# Antibody substitutions against a bacterial cupin protein

The target is a bacterial cupin type-2 domain-containing protein.

Target sequence (residues unprefixed): MSDSNWKVFVVDALRSQLDGAPVEYQEFLKVLALSCGIYHLAAGSTDMQSPHDEDEVYHVLSGRARMRLGDEERDVTPGTLLYVGATTDHSFFEIEEDMTLLVFFTGTAG

Starting antibody Fv (heavy chain H: and light chain L:, each numbered sequentially): VH: QVQLQQSDAELVKPGASVKISCKASGYQFDLQLMHWAKQKPEQGLEWIGYIYPLDGDTKYNEKFKGKATLTADKSSSTAYMQLNSLTSEDSAVYFCKRNSNDHWGQGTTLTVSS VL: DIQMTQSPASLSVSVGETVTITCRASENVGIYVAWYQQKQGKSPQLLVYAVEFLGDGVPSRFSGSGSGTQYSLKINSLQSEDFGSYYCQHKSKGPLTFGGGTRLEIK

This is the structural model for those sequences.
């Protein structure tokens, strides 16, 4: 009988792990093909992240802001899913309500 | 693998300063908080504070303001804690900890002795 | 500051027994409670977060429970690798204080 190749996470429990910083990312899963984290941006904070080498998907759990995607801008609200290809400039701005998101980084393995 | 490698034990005189390092590997250092904690024998663990390496933002337990200064060097993926004006009460093991589950450094023993 | 009062301070038990360690918060800390295990000479490791959720790789013989100001860590069918020290911590507000610890020793 082999060990399970699955894990279960509860979003509210992951949110409770946040340490109360105005900007905070916590990785909760890392495997060869992907990693996952929870990202928090307080209202009025600055998203200072740099482009990543991985493709990423954001899933907005709560909050309200705008997102800059290359040379375009877009409102984001709960339920918004965003795909951002590797090395693309992106940032959240005009964060009007505390934002909490799931973030999924894809693997780059060929 | 996520790994936090702390600098070696220190023996210092009262009144001196010390800088403890915590080198991170296996994850995106810039994106995750680095916490520090103090452990004295039989007195348990105390939370010191954290630093967000991406922008250098810090939060301190008020008890440690003026005692500890947290910094980070993104290019070397290394967090630092400087402890100032050392007294015997600062003798302890100090840990760094990534804000995720189950990733602590190995500890750095500081002994302050005249 | 929120104080975490942990009991017992030490406990002598045998392999196979069930152990309960408690932690009382000086005010309501909700679900913002974690438990750590520290083996002799090692750094702490996460066992439980958000009161009841097991950390990665933590065996199911560990369980957490509680609410408000009263929290517990339970170890069913204690194994030899479970001896060491245990700490609770709150992450509610102010400094993220730890409990005083419980040393679990072999009988």
């Amino acid at each position: 009988m082999s060990d399970s190749n699955w894990k279960v996470f509860v979003v509210d429990a992951l949110r409770s792990q946040l340490d109360g910083a105005p900007v905070e990312y916590q990785e909760f899963l890392k495997v060869l093909a992907l990693s996952c984290g929870i990202y928090h941006l307080a209202a009025g904070s600055t998203d200072m992240q740099s482009p990543h080498d991985e493709d990423e998907v954001y899933h907005v759990l709560s909050g309200r802001a705008r997102m800059r995607l290359g040379d375009e801008e877009r409102d984001v609200t709960p339920g918004t899913l965003l795909y951002v290809g590797a090395t693309t400039d992106h940032s959240f701005f005009e964060i009007e309500e505390d934002m909490t998101l799931l973030v999924f980084f894809t693997g780059t393995a060929g | 693998q996520v790994q936090l490698q702390q600098s070696d034990a220190e023996l210092v005189k009262p009144g001196a300063s010390v800088k403890i390092s915590c080198k991170a590997s296996g994850y995106q250092f810039d994106l995750q908080l680095m916490h520090w904690a103090k452990q004295k024998p039989e007195q348990g663990l105390e939370w010191i504070g954290y630093i967000y390496p991406l922008d250098g933002d810090t939060k301190y337990n008020e008890k440690f303001k003026g005692k500890a200064t947290l910094t980070a060097d993104k290019s070397s993926s290394t967090a630092y804690m400087q402890l100032n004006s050392l007294t015997s009460e600062d003798s302890a093991v100090y840990f760094c900890k990534r804000n995720s589950n189950d990733h602590w450094g190995q500890g750095t023993t500081l002994t302050v002795s005249s | 500051d929120i104080q975490m009062t942990q009991s017992p301070a030490s406990l002598s038990v045998s392999v196979g027994e069930t152990v309960t360690i408690t932690c009382r918060a000086s005010e309501n800390v909700g679900i913002y409670v974690a438990w750590y295990q520290q083996k002799q000479g090692k750094s702490p490791q996460l066992l439980v977060y958000a009161v009841e959720f097991l950390g990665d790789g933590v065996p199911s013989r560990f369980s957490g429970s509680g609410s408000g100001t009263q929290y517990s860590l339970k170890i069913n069918s204690l194994q030899s690798e479970d001896f060491g020290s245990y700490y609770c911590q709150h992450k509610s507000k102010g400094p993220l204080t730890f409990g005083g610890g419980t040393r679990l020793e072999i009988k």

Every structure and effect described here is computed, and none has been confirmed by experiment.

## 1. H:p.Tyr52Trp and L:p.Tyr49Asp

The combined H:p.Tyr52Trp and L:p.Tyr49Asp change seems to hurt predicted binding severely relative to the starting design, our initial template. In the template, H:Tyr52 rests against Val23, and the framework residue L:Tyr49 lies against Ala13 and Gln17 of the target's helix. The variant cannot be placed reliably on the target. The larger heavy-chain ring, the new light-chain charge or both could be responsible, and neither is kept.

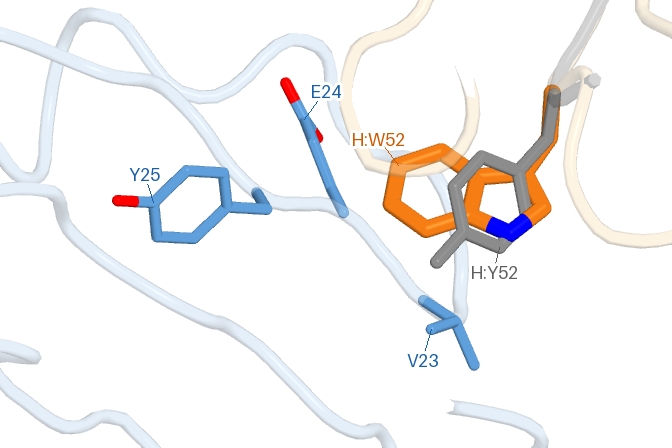
H:p.Tyr52Trp is overlaid on the template's pose, with the old side chain gray, the new one orange, and target residues Val23, Glu24 and Tyr25 blue. These views use one predicted model apiece and draw its polar contacts as dashes; the description keeps to bonds found in a majority of the models.

## 2. L:p.Tyr49Arg

With L:p.Tyr49Arg in place, predicted binding falls steeply. The ring that covers Ala13 and Gln17 is gone, and no dependable binding arrangement emerges. A flexible, charged side chain is probably a poor replacement for tyrosine on this face of the helix. The template stands.

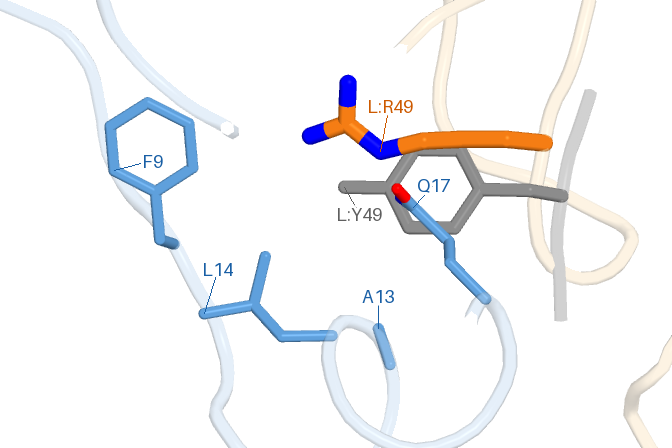
L:p.Tyr49Arg is shown with target residues Phe9, Ala13, Leu14 and Gln17.

## 3. H:p.Gln28Asn and L:p.Tyr49Val

H:p.Gln28Asn with L:p.Tyr49Val is flagged for a possible large loss of predicted affinity. H:Gln28 only grazes His52, Glu54 and Phe105, whereas L:Tyr49 sits against the helix. The variant's placement is too uncertain to show new contacts. Short, branched valine may fail to cover what tyrosine does, although its effect is not isolated. Both substitutions are dropped.

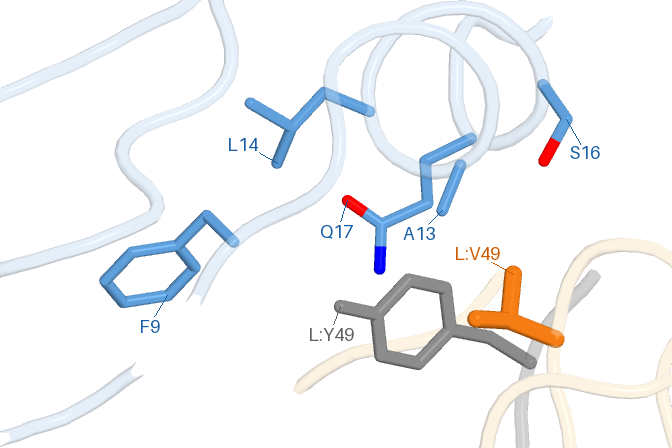
L:p.Tyr49Val appears beside target residues including Ala13, Ser16 and Gln17.

## 4. H:p.Leu54Gly and L:p.Lys91Ser

The H:p.Leu54Gly and L:p.Lys91Ser pair seems to weaken modelled binding greatly. In the template, H:Leu54 touches Met48, while L:Lys91 forms a salt bridge with Asp19 and a hydrogen bond to the Gln17 backbone. Glycine has no side chain to offer Met48, and serine lacks lysine's reach and charge. The variant finds no convincing fit, which could reflect either loss, and the template is unchanged.

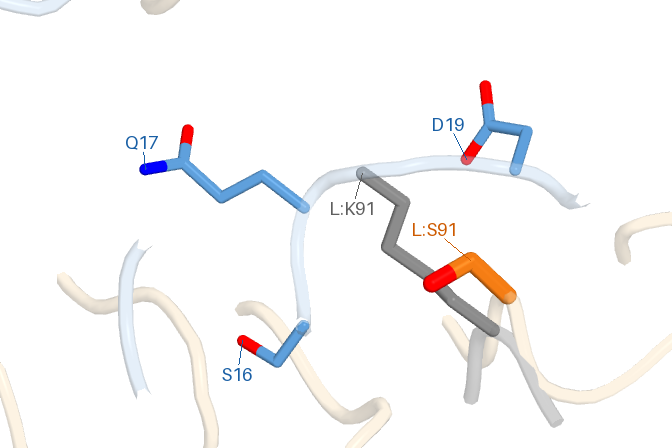
L:p.Lys91Ser is shown with target residues Ser16, Gln17 and Asp19.

## 5. H:p.Tyr50Arg

With H:p.Tyr50Arg in place, predicted binding falls. Tyrosine leans on Ala21, whereas arginine contacts Asp19 and forms a salt bridge with it. H:Tyr52 and H:Asn99 also gain contacts.

However, hydrogen bonds disappear between H:His35 and Asp19, H:Gln32 and the Glu27 backbone, and the H:Gly26 backbone and Lys30. The new charge pair apparently does not repay this disturbance, so tyrosine stays.

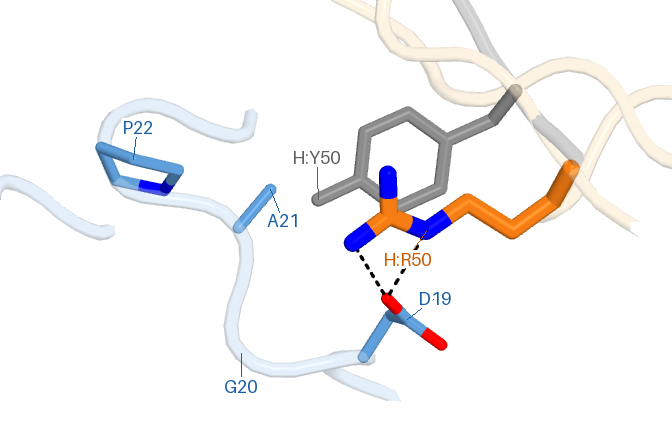
H:p.Tyr50Arg is drawn with target residues Asp19, Gly20, Ala21 and Pro22.

## 6. H:p.Asn101Phe

H:p.Asn101Phe is flagged for a possible gain in predicted affinity. Asparagine at this CDR-H3 position hydrogen-bonds to Gln17. Phenylalanine gives up that bond and nestles against Leu14, Gln17 and Phe28, spanning the helix and a strand. Covering this largely nonpolar patch plausibly outweighs the lost polar contact. The variant becomes the template.

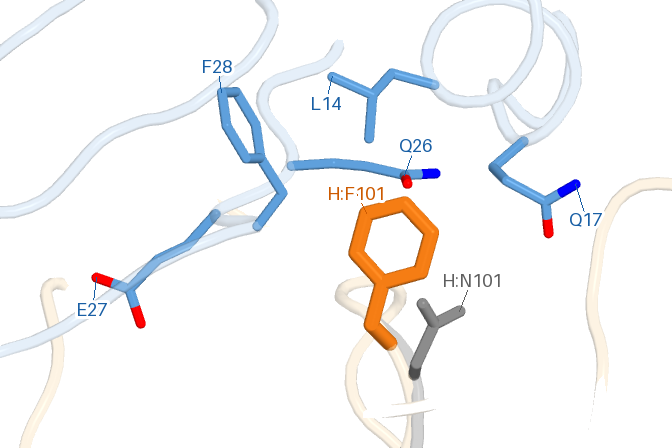
H:p.Asn101Phe appears with target residues including Leu14, Gln17 and Phe28.

## 7. H:p.Asn99Leu and L:p.Lys91Glu

The joint H:p.Asn99Leu and L:p.Lys91Glu change seems to hurt computed binding badly. In the template, H:Asn99 hydrogen-bonds to Glu24 and the Tyr25 backbone and touches Gln26, while L:Lys91 holds Gln17 and Asp19. Leucine's side chain cannot hydrogen-bond, and glutamate would be expected to repel Asp19. Either could explain why no reliable complex is predicted. Neither is carried forward.

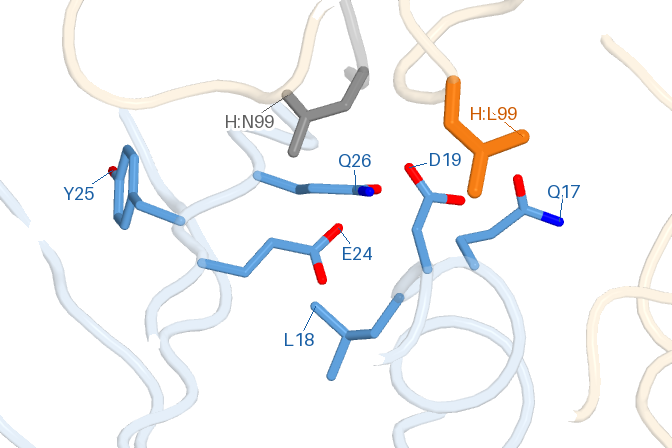
H:p.Asn99Leu is shown among target residues including Glu24, Tyr25 and Gln26.

## 8. L:p.Val51Ala

With L:p.Val51Ala in place, predicted binding drops sharply. Neither residue at this CDR-L2 position touches the target consistently, and the only contact lost is the packing of L:Lys91 against Gln17. The contacts do not explain so large an effect. Valine may support the shape of its loop, and it is retained.

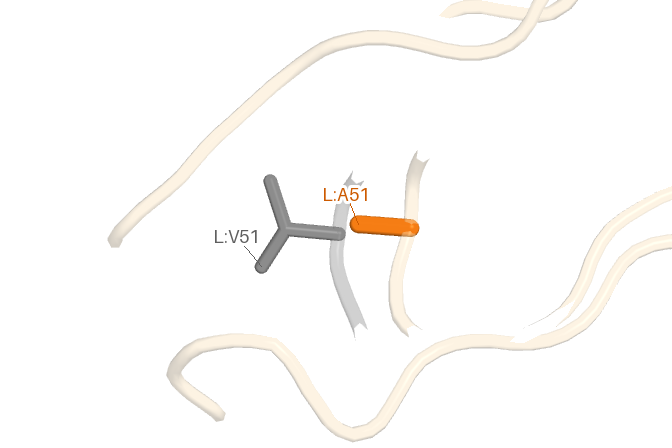
L:p.Val51Ala is shown with no target residue close enough to draw.

## 9. L:p.Ser92Val

The prediction flags L:p.Ser92Val for a possible affinity loss. This CDR-L3 position has no stable target contact before or after, although L:Leu96 gains one with Asp19. That leaves the decline unexplained; perhaps a branched side chain next to L:Lys91 strains the loop. The template keeps serine.

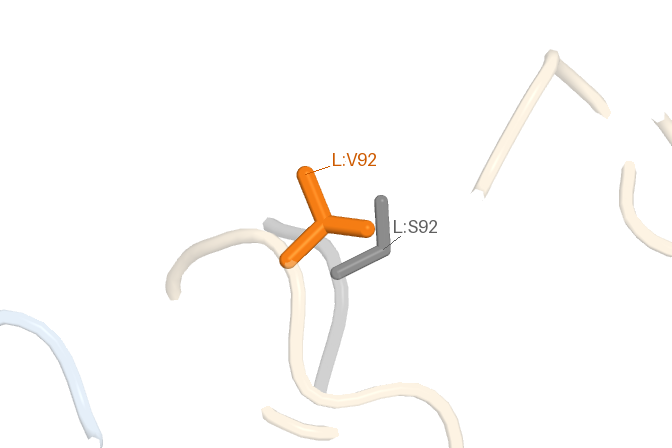
L:p.Ser92Val appears without any target residue in drawing range.

## 10. L:p.Tyr49Phe

The L:p.Tyr49Phe change seems to hurt predicted binding. Phenylalanine still lies against Ala13 and Gln17, and H:Asp55 picks up a contact with Met48, so the contacts reveal no cause. Unlike arginine, phenylalanine preserves a defined complex. This suggests that the ring supplies the packing while the hydroxyl contributes something further. Tyrosine remains.

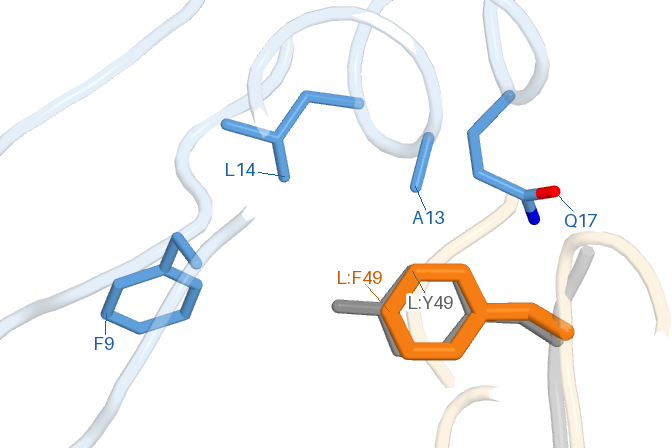
L:p.Tyr49Phe is drawn with target residues Phe9, Ala13, Leu14 and Gln17.

## 11. H:p.Leu33Asn and L:p.Pro95Arg

With H:p.Leu33Asn and L:p.Pro95Arg in place, predicted binding rises. In CDR-H1, H:Leu33 lies against Asp19, Ala21 and Glu24, whereas asparagine concentrates on Asp19 and adds a hydrogen bond to it. Position 95 of CDR-L3 makes no lasting target contact as either proline or arginine.

The neighbours adjust as well. H:Leu31 reaches Val23, H:Gln32 bonds to the Tyr25 backbone, and H:Tyr52 shifts its packing from Val23 to Ala21. Packing is lost between H:His35 and Asp19 and between H:Tyr50 and Ala21.

An amide plausibly suits these acidic surroundings better than leucine, but the arginine could also contribute through charge or loop shape. The credit cannot be divided, and both substitutions enter the template.

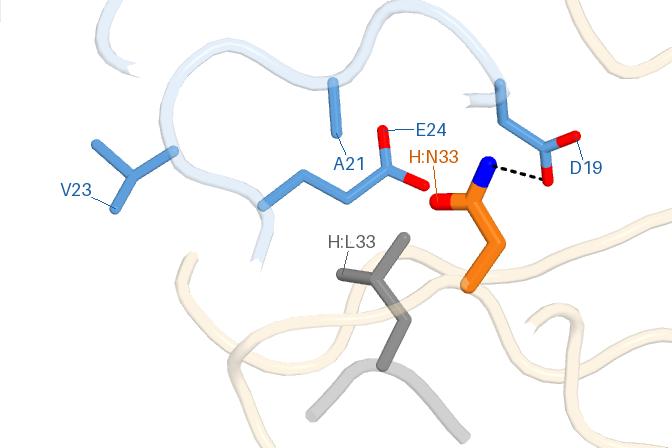
H:p.Leu33Asn is shown with target residues Asp19, Ala21, Val23 and Glu24.

## 12. L:p.Val33Leu

L:p.Val33Leu is flagged as possibly neutral for predicted affinity. Neither side chain at this CDR-L1 position engages the target steadily, and the slightly larger hydrophobic group appears to be tolerated. The template keeps valine.

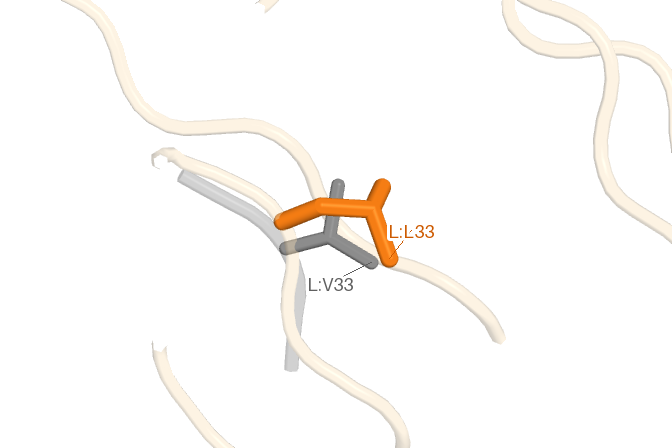
L:p.Val33Leu is shown with no target residue near enough to include.

## 13. L:p.Tyr49Asn and L:p.Lys91Thr

The L:p.Tyr49Asn and L:p.Lys91Thr pair seems to damage modelled binding severely. Asparagine removes the ring from Ala13 and Gln17, and threonine cannot reproduce lysine's salt bridge to Asp19. The variant has no trustworthy placement, so the two losses are plausible causes whose shares are unknown. Both substitutions are discarded.

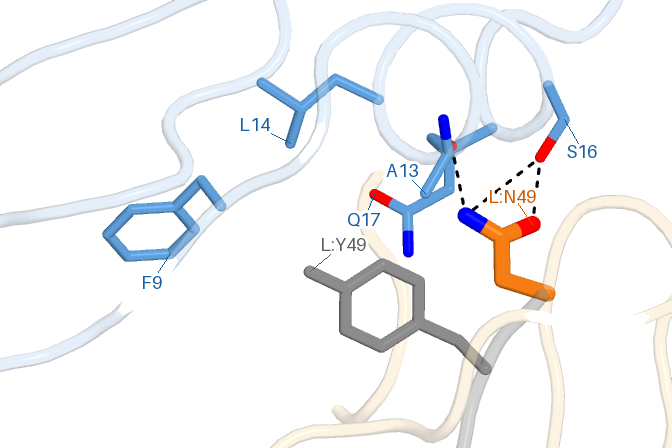
L:p.Tyr49Asn appears beside target residues including Ala13, Leu14 and Gln17.

## 14. H:p.Asp55Asn and L:p.Leu96Ile

With H:p.Asp55Asn and L:p.Leu96Ile in place, predicted binding stays about level. These CDR-H2 and CDR-L3 positions lack persistent target contacts in both template and variant. L:Lys91 loses its packing against Gln17 but keeps its polar bonds, which may be why little changes. The template stands.

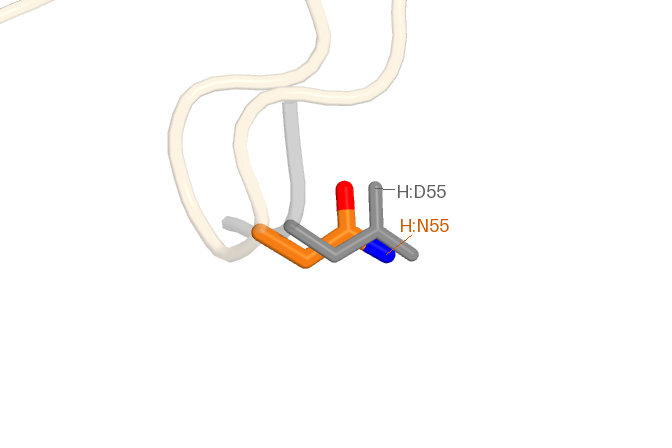
H:p.Asp55Asn is drawn without target residues, as none lies close enough.

## 15. L:p.Lys91Ser

L:p.Lys91Ser is flagged for a possible large loss of predicted affinity. Lysine lies along Gln17, bonds to its backbone and pairs with Asp19; with serine, the antibody cannot be positioned with any certainty. Variant 4 includes this substitution alongside another, but here it is sufficient alone. A small polar group apparently cannot replace a long, positively charged one, and lysine stays.

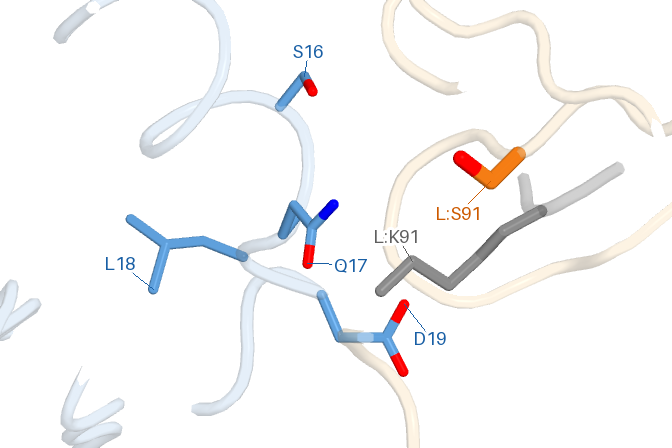
L:p.Lys91Ser is shown with target residues Ser16, Gln17, Leu18 and Asp19.

## 16. L:p.Leu96Ile

The L:p.Leu96Ile change seems to do little or nothing to predicted binding. Neither isomer holds a steady contact with the target, while L:Lys91 shifts its packing from Gln17 to Asp19. As in variant 14, isoleucine appears tolerated, but it is not adopted.

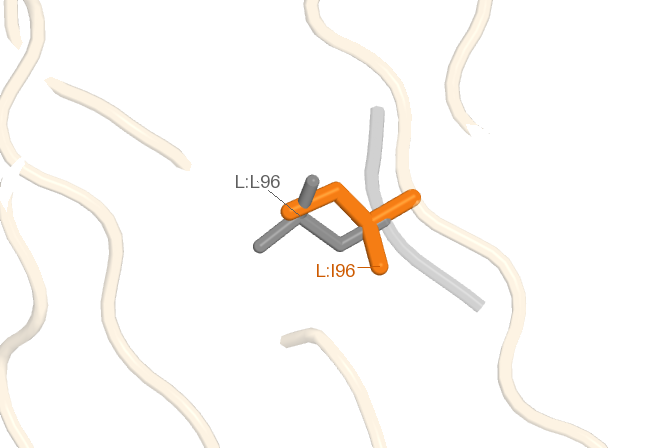
L:p.Leu96Ile appears with no target residue within drawing distance.

## The final design and what the target favors

The best design is variant 11, which carries H:p.Leu33Asn, H:p.Asn101Phe and L:p.Pro95Arg. Its predicted binding is far better than that of the starting design, and its interface is modelled with moderate confidence.

Final sequence: VH: QVQLQQSDAELVKPGASVKISCKASGYQFDLQNMHWAKQKPEQGLEWIGYIYPLDGDTKYNEKFKGKATLTADKSSSTAYMQLNSLTSEDSAVYFCKRNSFDHWGQGTTLTVSS VL: DIQMTQSPASLSVSVGETVTITCRASENVGIYVAWYQQKQGKSPQLLVYAVEFLGDGVPSRFSGSGSGTQYSLKINSLQSEDFGSYYCQHKSKGRLTFGGGTRLEIK

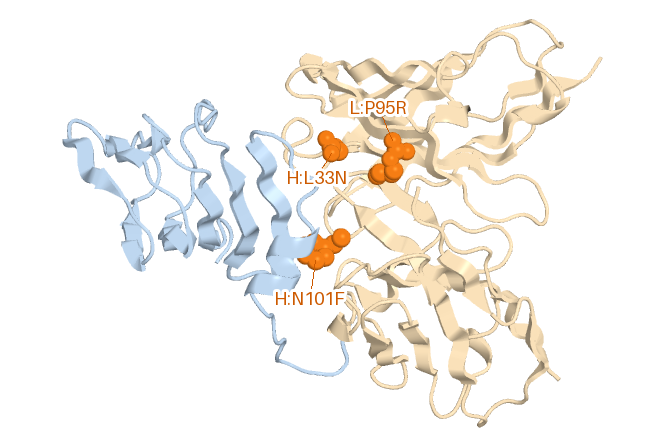
The whole final complex shows the target in pale blue, the antibody in pale orange, and side chains that differ from the start as orange spheres.

Along the target's helix, the predictions favor aromatic side chains: H:Phe101 against Leu14, Gln17 and the strand residue Phe28, and L:Tyr49 against Ala13 and Gln17. Even phenylalanine falls short of that tyrosine. Nearby, L:Ile31 and L:Tyr32 meet Ser16, L:Ala50 and L:Phe53 meet Ala13, and L:Asp56 pairs with Lys7, although no variant tests these positions.

Around Asp19, they favor a long positive side chain supported by hydrogen-bonding groups. L:Lys91 supplies the salt bridge, H:Asn33 and H:His35 bond to Asp19, and H:Asn99 links the Gln17 backbone to Glu24. Of these, only the lysine is tested alone. Along the adjoining strand, H:Leu31, H:Gln32 and H:Tyr52 add hydrogen bonds to the target's backbone.

The predictions argue against replacing L:Tyr49 or L:Lys91, and against bringing another positive charge to Asp19 through H:p.Tyr50Arg. They also favor keeping L:Val51 and L:Ser92, since a residue can matter without touching the target.